Target, an SH3 domain-containing protein: MKIRRALATAAATAALAGGLTAAPATADTNAAAVTCNGWGTHTDVDDWDEVRWDIPRAYIRSGPYAECSSEYTLGSAALVDISCYVVNDYGRKWTYVVYHTQGYIFHGWVYDVNLTYGGSRRAC

Starting antibody Fv, with VH and VL each numbered sequentially: VH: QVQLVQSGAEVKKPGASVKVSCKASGYLYDDADFHWVRQAPGQGLEWMGRIQYYRPRTKYAPRLQDRVTMTRDTSTSTVYMELSSLRSEDTAVYYCARDENAIIAYWGQGTTVTVSS VL: DVVMTQSPLSLPVTLGQPASISCKSSQSLVDDEGDSYLNWFQQRPGQSPRRLIYEASKRDSGVPDRFSGSGSGTDFTLKISRVEAEDVGVYYCMQDLYDPNTFGQGTRLEIK

Predicted complex (target, then binder):
């Protein structure tokens, strides 16, 4: 049984204790409805995408769910290297990205709706 | 420490243009956007626009878009804001600001622009 | 443009007492992943603005824990649990979900 974050309006249910909760759904709740680990690390990039210009930012998350913690915040139009995608238990497509900044590398899952070209076409 | 240092105060006549610079230094993880925000005497903050630093895309406030231009020079780590056709109501302190976590975080010291006859 | 309405605009507070500032937006500031696009800035007299709170409730580095942010959707609150002399200044909320980004009118906090 899975607790799904509403990607449209239900996020406004304040669930989101700290921006996430319908039944305390912060990454720290004891009864996490989603699994944020176990999806693998996929730094074998073979293409690129960008965060949509018409949104202010997108998140690189620890797992392919909006409930998973943000590892990094990408600005509008940020360029990312992409590896592969998964479809989560809600039927949502998430792409594994690698983002290289000065001196640091960030990687994790980005919701494909936030990517200009729809994310990776290669299934993990 | 991220620091933003702006060019000095300017006095201009109506109809002139002003170009304010903002030099960035220090470490930050991400590729940041820069914003310009102004504050007229005794007034609140007005967002003027932003420029993406590495691929220089801009978004301007609609009320200013005919008169404002933002540019950048990556070789000097500097962003610029130019406001043309100045009017007395453009008298303000002009701030540059830089993102952290894609949200305005670091502010320059401000540049006073005075427009008077 | 998203209109940001702060109340009160003037807030005299006795030292050591709590303060609360309301910010209301004309549109919801929550995206489809449930993240909030409401930020709080402090401007001390004669100084540049300083970020206090981002994403409605996250305290910026170096901001004392007496500052807290809350709210969602269109209604947001900044609270100071015990006002200190250094808290004098003007507080602004800002939304950054929509272009143009917009600020509230500001709330002047003073010690009475």
């Amino acid at each position: 049984m899975k607790i799904r974050r509403a990607l449209a309006t239900a996020a406004a249910t304040a669930a989101l204790a700290g921006g996430l909760t319908a039944a305390p759904a912060t990454a720290d709740t004891n009864a996490a409805a989603v699994t944020c680990n176990g999806w693998g690390t996929h730094t074998d990039v073979d293409d690129w995408d960008e965060v949509r210009w018409d949104i202010p930012r997108a998140y690189i998350r620890s797992g392919p769910y909006a409930e998973c913690s943000s590892e990094y915040t990408l600005g509008s139009a940020a360029l990312v290297d992409i590896s592969c995608y998964v479809v989560n238990d809600y039927g949502r497509k998430w792409t594994y990205v690698v983002y290289h900044t000065q001196g640091y590398i960030f990687h994790g899952w980005v919701y494909d709706v936030n990517l200009t070209y729809g994310g990776s076409r290669r299934a993990c | 420490q991220v620091q933003l240092v702006q060019s000095g105060a300017e006095v201009k006549k109506p109809g002139a243009s002003v170009k304010v610079s903002c030099k960035a230094s220090g470490y930050l993880y991400d590729d940041a956007d820069f914003h310009w925000v102004r504050q007229a005497p005794g007034q609140g903050l007005e967002w003027m626009g932003r420029i993406q630093y590495y691929r220089p895309r801009t978004k301007y406030a609609p009320r200013l878009q005919d008169r404002v231009t933002m540019t950048r020079d990556t070789s000097t780590s500097t962003v610029y804001m130019e406001l043309s056709s100045l009017r007395s109501e453009d008298t303000a302190v002009y701030y540059c600001a830089r993102d952290e976590n894609a949200i305005i975080a670091y502010w320059g010291q401000g540049t006073t622009v005075t427009v008077s006859s | 443009d998203v209109v940001m309405t702060q109340s009160p605009l003037s807030l005299p507070v006795t030292l050591g007492q709590p303060a609360s500032i309301s910010c209301k937006s004309s549109q919801s500031l929550v995206d489809d992943e449930g993240d909030s696009y409401l930020n709080w800035f402090q401007q001390r007299p004669g100084q540049s603005p300083r970020r206090l709170i981002y994403e409605a409730s996250k305290r910026d580095s170096g901001v004392p824990d007496r500052f807290s942010g809350s709210g969602s959707g269109t209604d947001f609150t900044l609270k100071i649990s015990r006002v200190e002399a250094e808290d004098v200044g003007v507080y602004y909320c800002m939304q950054d979900l929509y272009d143009p980004n917009t600020f509230g009118q500001g709330t002047r906090l003073e010690i009475k």

All structures and effects on binding described here are computer predictions, not measurements.

## Candidate 1: VL 37

Q: VL Tyr37, in CDR-L1, rests against target Pro56 and Arg57. What does VL p.Tyr37Gln do?

A: It is predicted to improve binding, and this candidate becomes the parent. Gln37 lies against target Arg57 and hydrogen-bonds to it and to target Tyr59. The binder shifts and VL Glu55 loses its salt bridge to target Arg57, but the amide's new bonds probably outweigh that loss.

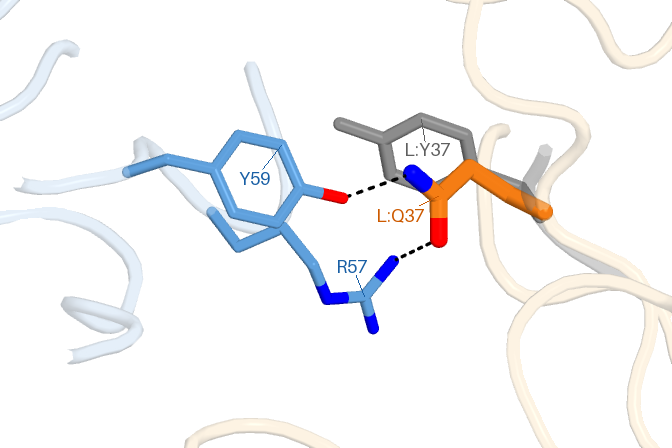
VL p.Tyr37Gln beside target Arg57 and Tyr59, with the old side chain gray, the new one orange and target residues blue. Here and below, any dashes link polar atoms that lie close in one sampled model; the text counts only contacts that most of the models share.

## Candidate 2: VL 96

Q: In CDR-L3, VL Asp96 forms a salt bridge with target Arg57. How does VL p.Asp96Phe fare?

A: The edit is predicted to be severely damaging. No reliable binding arrangement emerges, plausibly because a bulky, neutral ring cannot balance the arginine's charge.

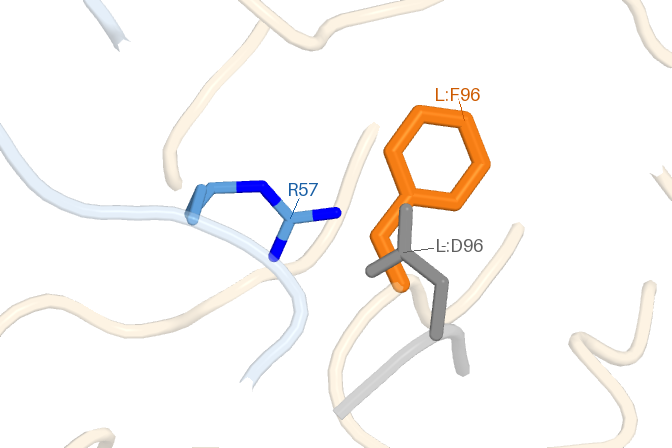
VL p.Asp96Phe with target Arg57.

## Candidate 3: VL 37

Q: VL Gln37 hydrogen-bonds to target Arg57 and Tyr59. What follows from VL p.Gln37Ile?

A: Binding is predicted to be greatly impaired, and the antibody cannot be placed with confidence. Isoleucine branches near the backbone and lacks the polar tip of glutamine or tyrosine, so both shape and chemistry may be unsuitable.

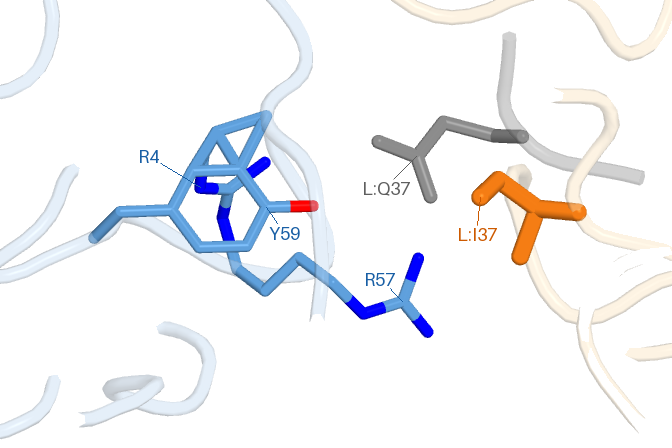
VL p.Gln37Ile with target Arg57 and Tyr59.

## Candidate 4: VL 33

Q: VL Glu33, in CDR-L1, pairs with target Arg61, touches target Tyr111 and hydrogen-bonds to target Asn114. What is the effect of VL p.Glu33Trp?

A: It is predicted to impair binding sharply. The modelled complex becomes uncertain, probably because a large indole cannot stand in for the carboxylate at this polar site.

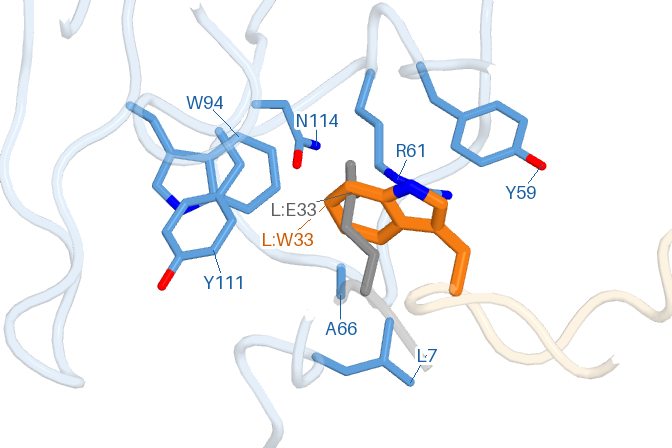
VL p.Glu33Trp with target Arg61, Tyr111 and Asn114.

## Candidate 5: VH 34 and 54

Q: Neither VH Phe34 in CDR-H1 nor VH Tyr54 in CDR-H2 consistently touches the target. What comes of VH p.Phe34Trp/p.Tyr54Phe?

A: The pair is predicted to be tolerated, with no clear gain, so the parent stays. As the binder shifts, VH Phe54 and Tyr29 meet target Gln102, while VH Lys59 leaves target Trp53. VH Trp34 finds no lasting partner. The gains and the loss may cancel.

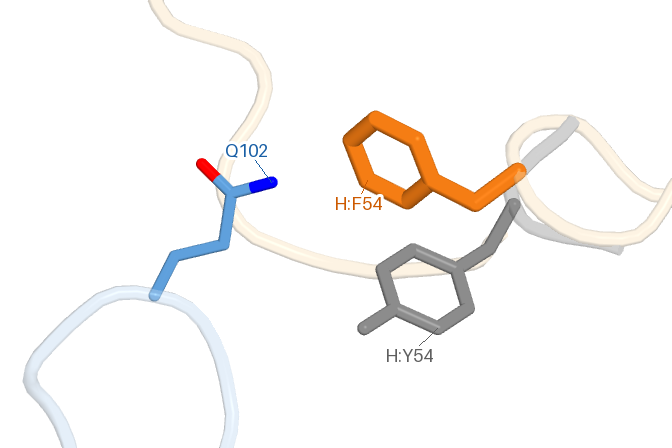
VH p.Tyr54Phe with target Gln102.

## Candidate 6: VH 98 and VL 37

Q: VH Arg98, in CDR-H3, has no stable target contact, while VL Gln37 bonds to target Arg57 and Tyr59. How does VH p.Arg98Glu/VL p.Gln37Val compare with the parent?

A: The combination is predicted to be highly damaging and yields no dependable complex. Valine's resemblance to isoleucine makes the VL edit a suspect, although the VH charge reversal could also contribute.

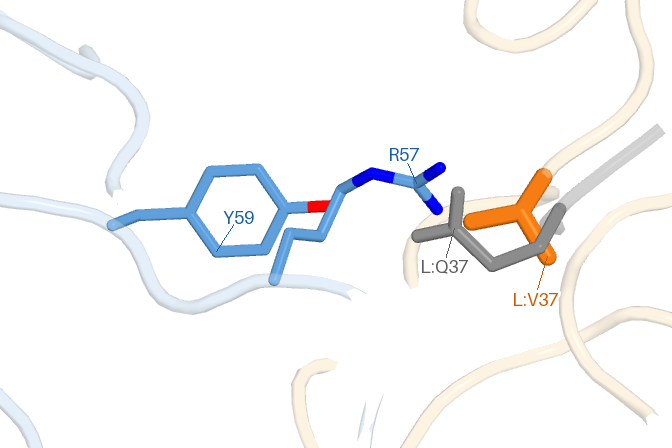
VL p.Gln37Val with target Arg57 and Tyr59.

## Candidate 7: VH 52

Q: VH Gln52, in CDR-H2, hydrogen-bonds to the backbone of target Ser76. What happens with VH p.Gln52His?

A: This edit is predicted to impair binding. Histidine only grazes target Ser76, the binder moves, and VH Lys59 loses contact with target Trp53. The stiffer ring may be unable to reproduce glutamine's bonding geometry.

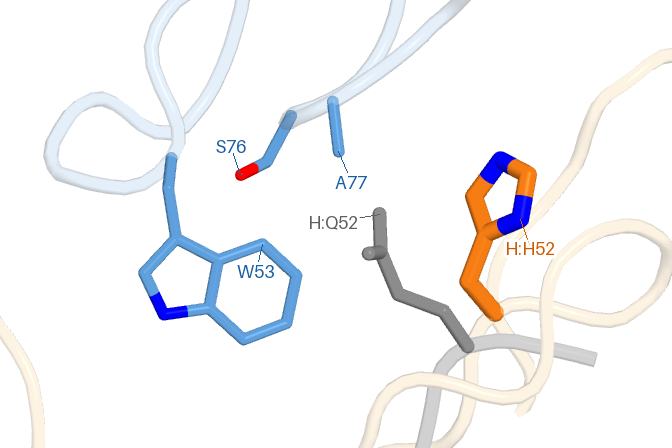
VH p.Gln52His with target Trp53, Ser76 and Ala77.

## Candidate 8: VH 98

Q: VH Arg98 lacks a regular partner on the target. What does VH p.Arg98Asp do?

A: It is predicted to be tolerated, and the parent is kept. Asp98 also makes no lasting contact. Elsewhere, VH Asp31 gains a hydrogen bond to the backbone of target Gly75, and VH Arg57 loses its salt bridge to target Glu50. Tolerance of an acid here further suggests that valine was the problem in candidate 6.

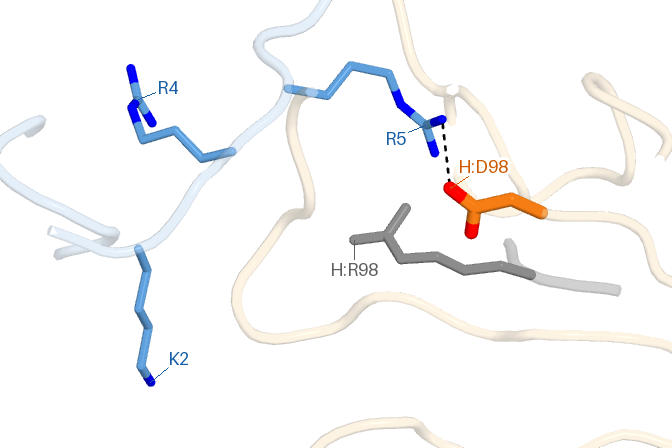
VH p.Arg98Asp with target Lys2, Arg4 and Arg5.

## Candidate 9: VL 35

Q: VL Asp35, in CDR-L1, makes a salt bridge with target Arg61. How does VL p.Asp35Phe fare?

A: The edit is predicted to be damaging. Phenylalanine lies against target Arg61, but that packing apparently falls short of replacing the charge pair.

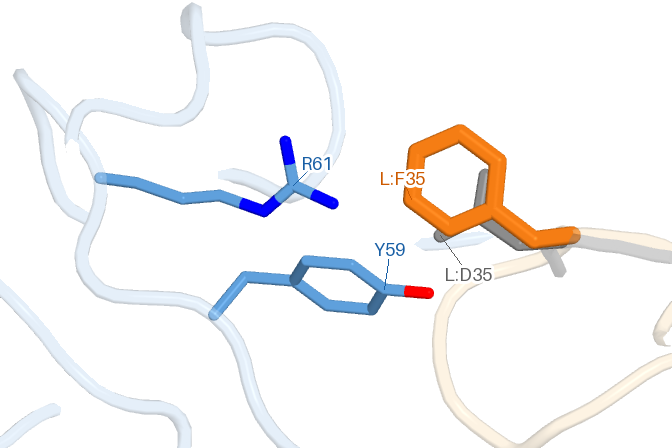
VL p.Asp35Phe with target Tyr59 and Arg61.

## Candidate 10: VH 57 and VL 37

Q: VH Arg57, in CDR-H2, pairs with target Glu50 and touches target Trp53 and Ala77. VL Gln37 bonds to target Arg57 and Tyr59. What results from VH p.Arg57Phe/VL p.Gln37Tyr?

A: Together they are predicted to impair binding. VH Phe57 keeps only target Trp53, and VL Tyr37 rests on target Pro56 and Arg57 without glutamine's hydrogen bonds. In the shifted complex, VL Tyr98 meets target Lys2 and VH Lys59 leaves target Trp53. Undoing candidate 1 probably contributes, though the VH edit's share is unknown.

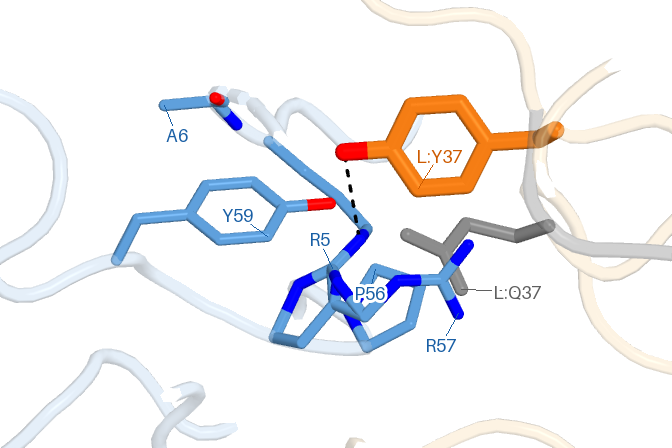
VL p.Gln37Tyr with target Pro56, Arg57 and Tyr59.

## Candidate 11: VH 57

Q: The parent's VH Arg57 contacts target Glu50, Trp53 and Ala77. What about VH p.Arg57Asn?

A: Predicted binding is essentially unchanged, and the edit is not carried forward. Asparagine touches only target Trp53, from which VH Lys59 parts as the binder shifts. This position's salt bridge therefore seems dispensable.

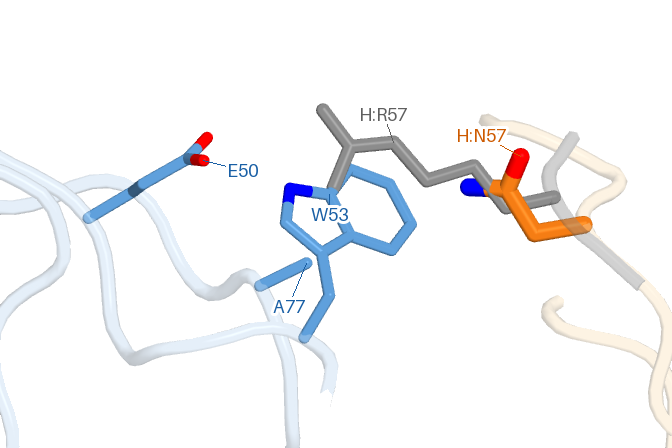
VH p.Arg57Asn with target Glu50, Trp53 and Ala77.

## Candidate 12: VH 29 and VL 96

Q: VH Tyr29, in CDR-H1, brushes target Thr101, and VL Asp96 pairs with target Arg57. What does VH p.Tyr29Lys/VL p.Asp96Pro bring?

A: It is predicted to impair binding severely. VH Lys29 meets target Tyr72, while VL Pro96 scarcely reaches target Pro56 and Arg57. The binder moves: VH Asp31 gains contact with target Gly75 and Ala78, but target Arg57 loses its hydrogen bond to the VH Ala102 backbone and its packing with VH Ile103 and VL Gln37. Disruption around that arginine is a likely cause, though neither edit is tested alone.

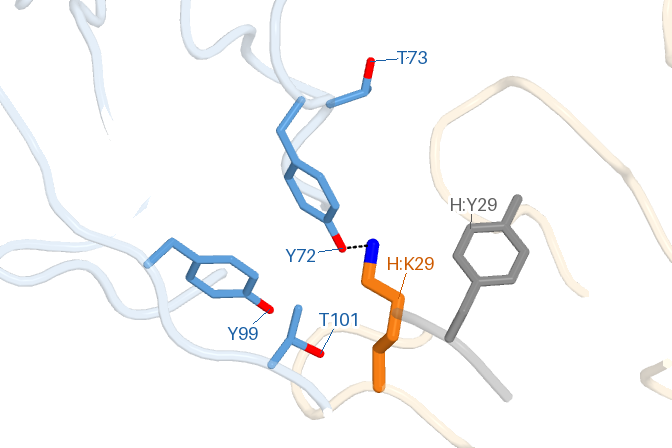
VH p.Tyr29Lys with target Tyr72, Tyr99 and Thr101.

## Candidate 13: VH 33

Q: VH Asp33, in CDR-H1, makes no persistent target contact. What is the effect of VH p.Asp33Gln?

A: The edit is predicted to be advantageous and joins the parent. Gln33 hydrogen-bonds to the backbone of target Ser76, plausibly because it is longer than aspartate and can act as a donor. With the accompanying shift, VH Tyr27 touches target Gln102, and the backbones of VH Leu28 and Asp30 bond to target Gln102 and Thr101, respectively. VL Gln37 loses its packing against target Arg57.

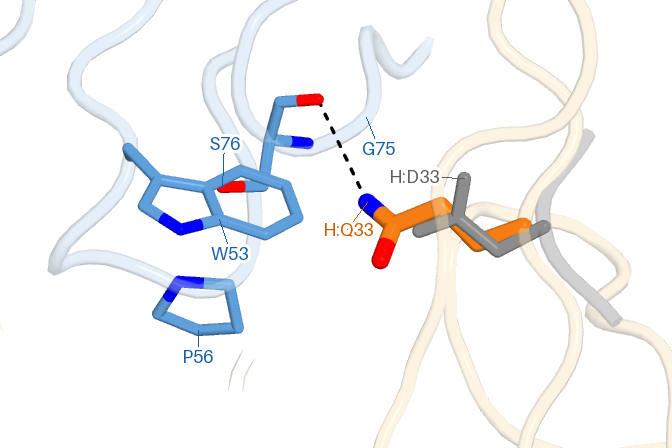
VH p.Asp33Gln with target Trp53, Gly75 and Ser76.

## Candidate 14: VH 31 and VL 33

Q: VH Asp31, in CDR-H1, hydrogen-bonds to target Tyr72, Tyr99 and the Gly75 backbone, and touches target Ala78. VL Glu33 pairs with target Arg61 and contacts target Ala66, Tyr111 and Asn114. How does VH p.Asp31Gly/VL p.Glu33Arg fare?

A: The pair is predicted to be very damaging, leaving no trustworthy model of the complex. Glycine removes a well-connected side chain, and the new arginine may repel target Arg61. Either or both could be responsible.

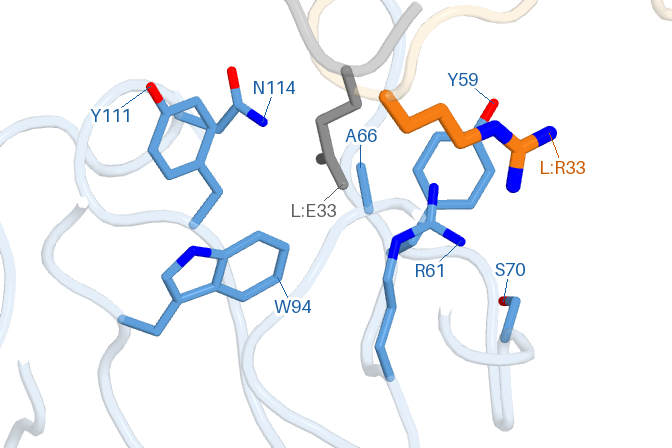
VL p.Glu33Arg with target Arg61, Tyr111 and Asn114.

## Candidate 15: VH 56 and 57

Q: In CDR-H2, VH Pro56 has no regular target contact, while VH Arg57 engages target Glu50, Trp53 and Ala77. What follows from VH p.Pro56Gly/p.Arg57Leu?

A: Binding is predicted to improve, and both edits are kept. Leu57 lies against target Trp53, and Gly56 has no lasting partner. VH Tyr29 and Asp31 gain packing against target Thr101 and Tyr72, respectively, while VH Tyr27 leaves target Gln102 and VL Asp32 loses a hydrogen bond to target Asn114. Leucine may suit the indole and glycine may relax the loop, but their effects cannot be separated.

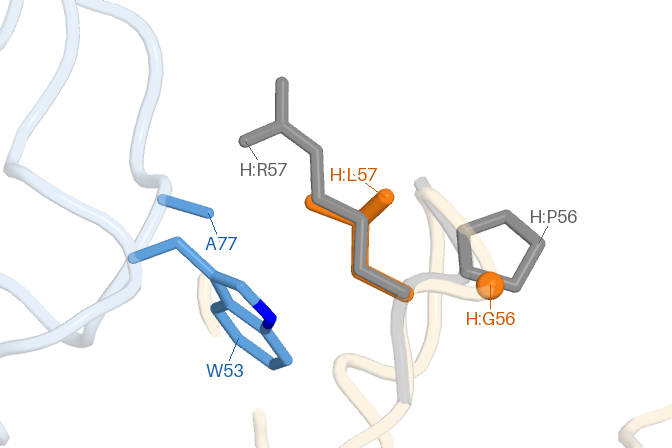
VH p.Pro56Gly/p.Arg57Leu with target Trp53 and Ala77.

## The resulting design

Candidate 15 is the best overall. It carries VH p.Asp33Gln/p.Pro56Gly/p.Arg57Leu and VL p.Tyr37Gln, which together are predicted to improve binding greatly over the start, with a confidently modelled interface.

Its sequence: VH: QVQLVQSGAEVKKPGASVKVSCKASGYLYDDAQFHWVRQAPGQGLEWMGRIQYYRGLTKYAPRLQDRVTMTRDTSTSTVYMELSSLRSEDTAVYYCARDENAIIAYWGQGTTVTVSS VL: DVVMTQSPLSLPVTLGQPASISCKSSQSLVDDEGDSQLNWFQQRPGQSPRRLIYEASKRDSGVPDRFSGSGSGTDFTLKISRVEAEDVGVYYCMQDLYDPNTFGQGTRLEIK

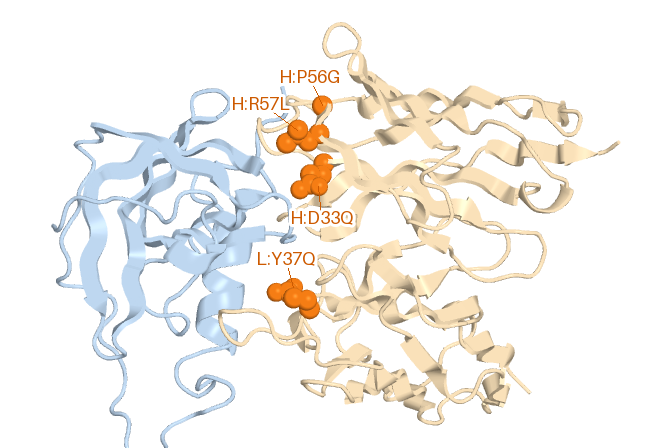
The final complex, with the target pale blue, the binder pale orange and side chains that differ from the start as orange spheres.

## What the predictions favor

The predictions favor acidic and polar partners for the target's strand residues Arg57, Tyr59 and Arg61. VL Asp96 pairs with target Arg57, against which VH Ala102 and Ile103 pack, and VL Glu33 and Asp35 pair with target Arg61. At VL 37, glutamine is preferred to tyrosine, probably because it bonds to both target Arg57 and Tyr59.

In VH, they favor hydrogen-bonding side chains: Asp31 facing target Tyr72 and Tyr99, and glutamine at 33 and 52. The glutamines' bonds to target Ser76 are not evident in the final model, where VH Arg50 bonds to it, so their value may lie partly in positioning. VH Arg50, Gln52, Leu57 and Lys59 gather around target Trp53. VH 57 appears to need no charge and does best as leucine alongside Gly56, while VH Arg55 supplies a salt bridge to target Glu50.

The edits to avoid are aromatic replacements for the acids at VL 33, 35 and 96, isoleucine and probably valine at VL 37, and histidine at VH 52. Proline at VL 96, arginine at VL 33, lysine at VH 29 and glycine at VH 31 are also suspect, though only on the evidence of paired edits.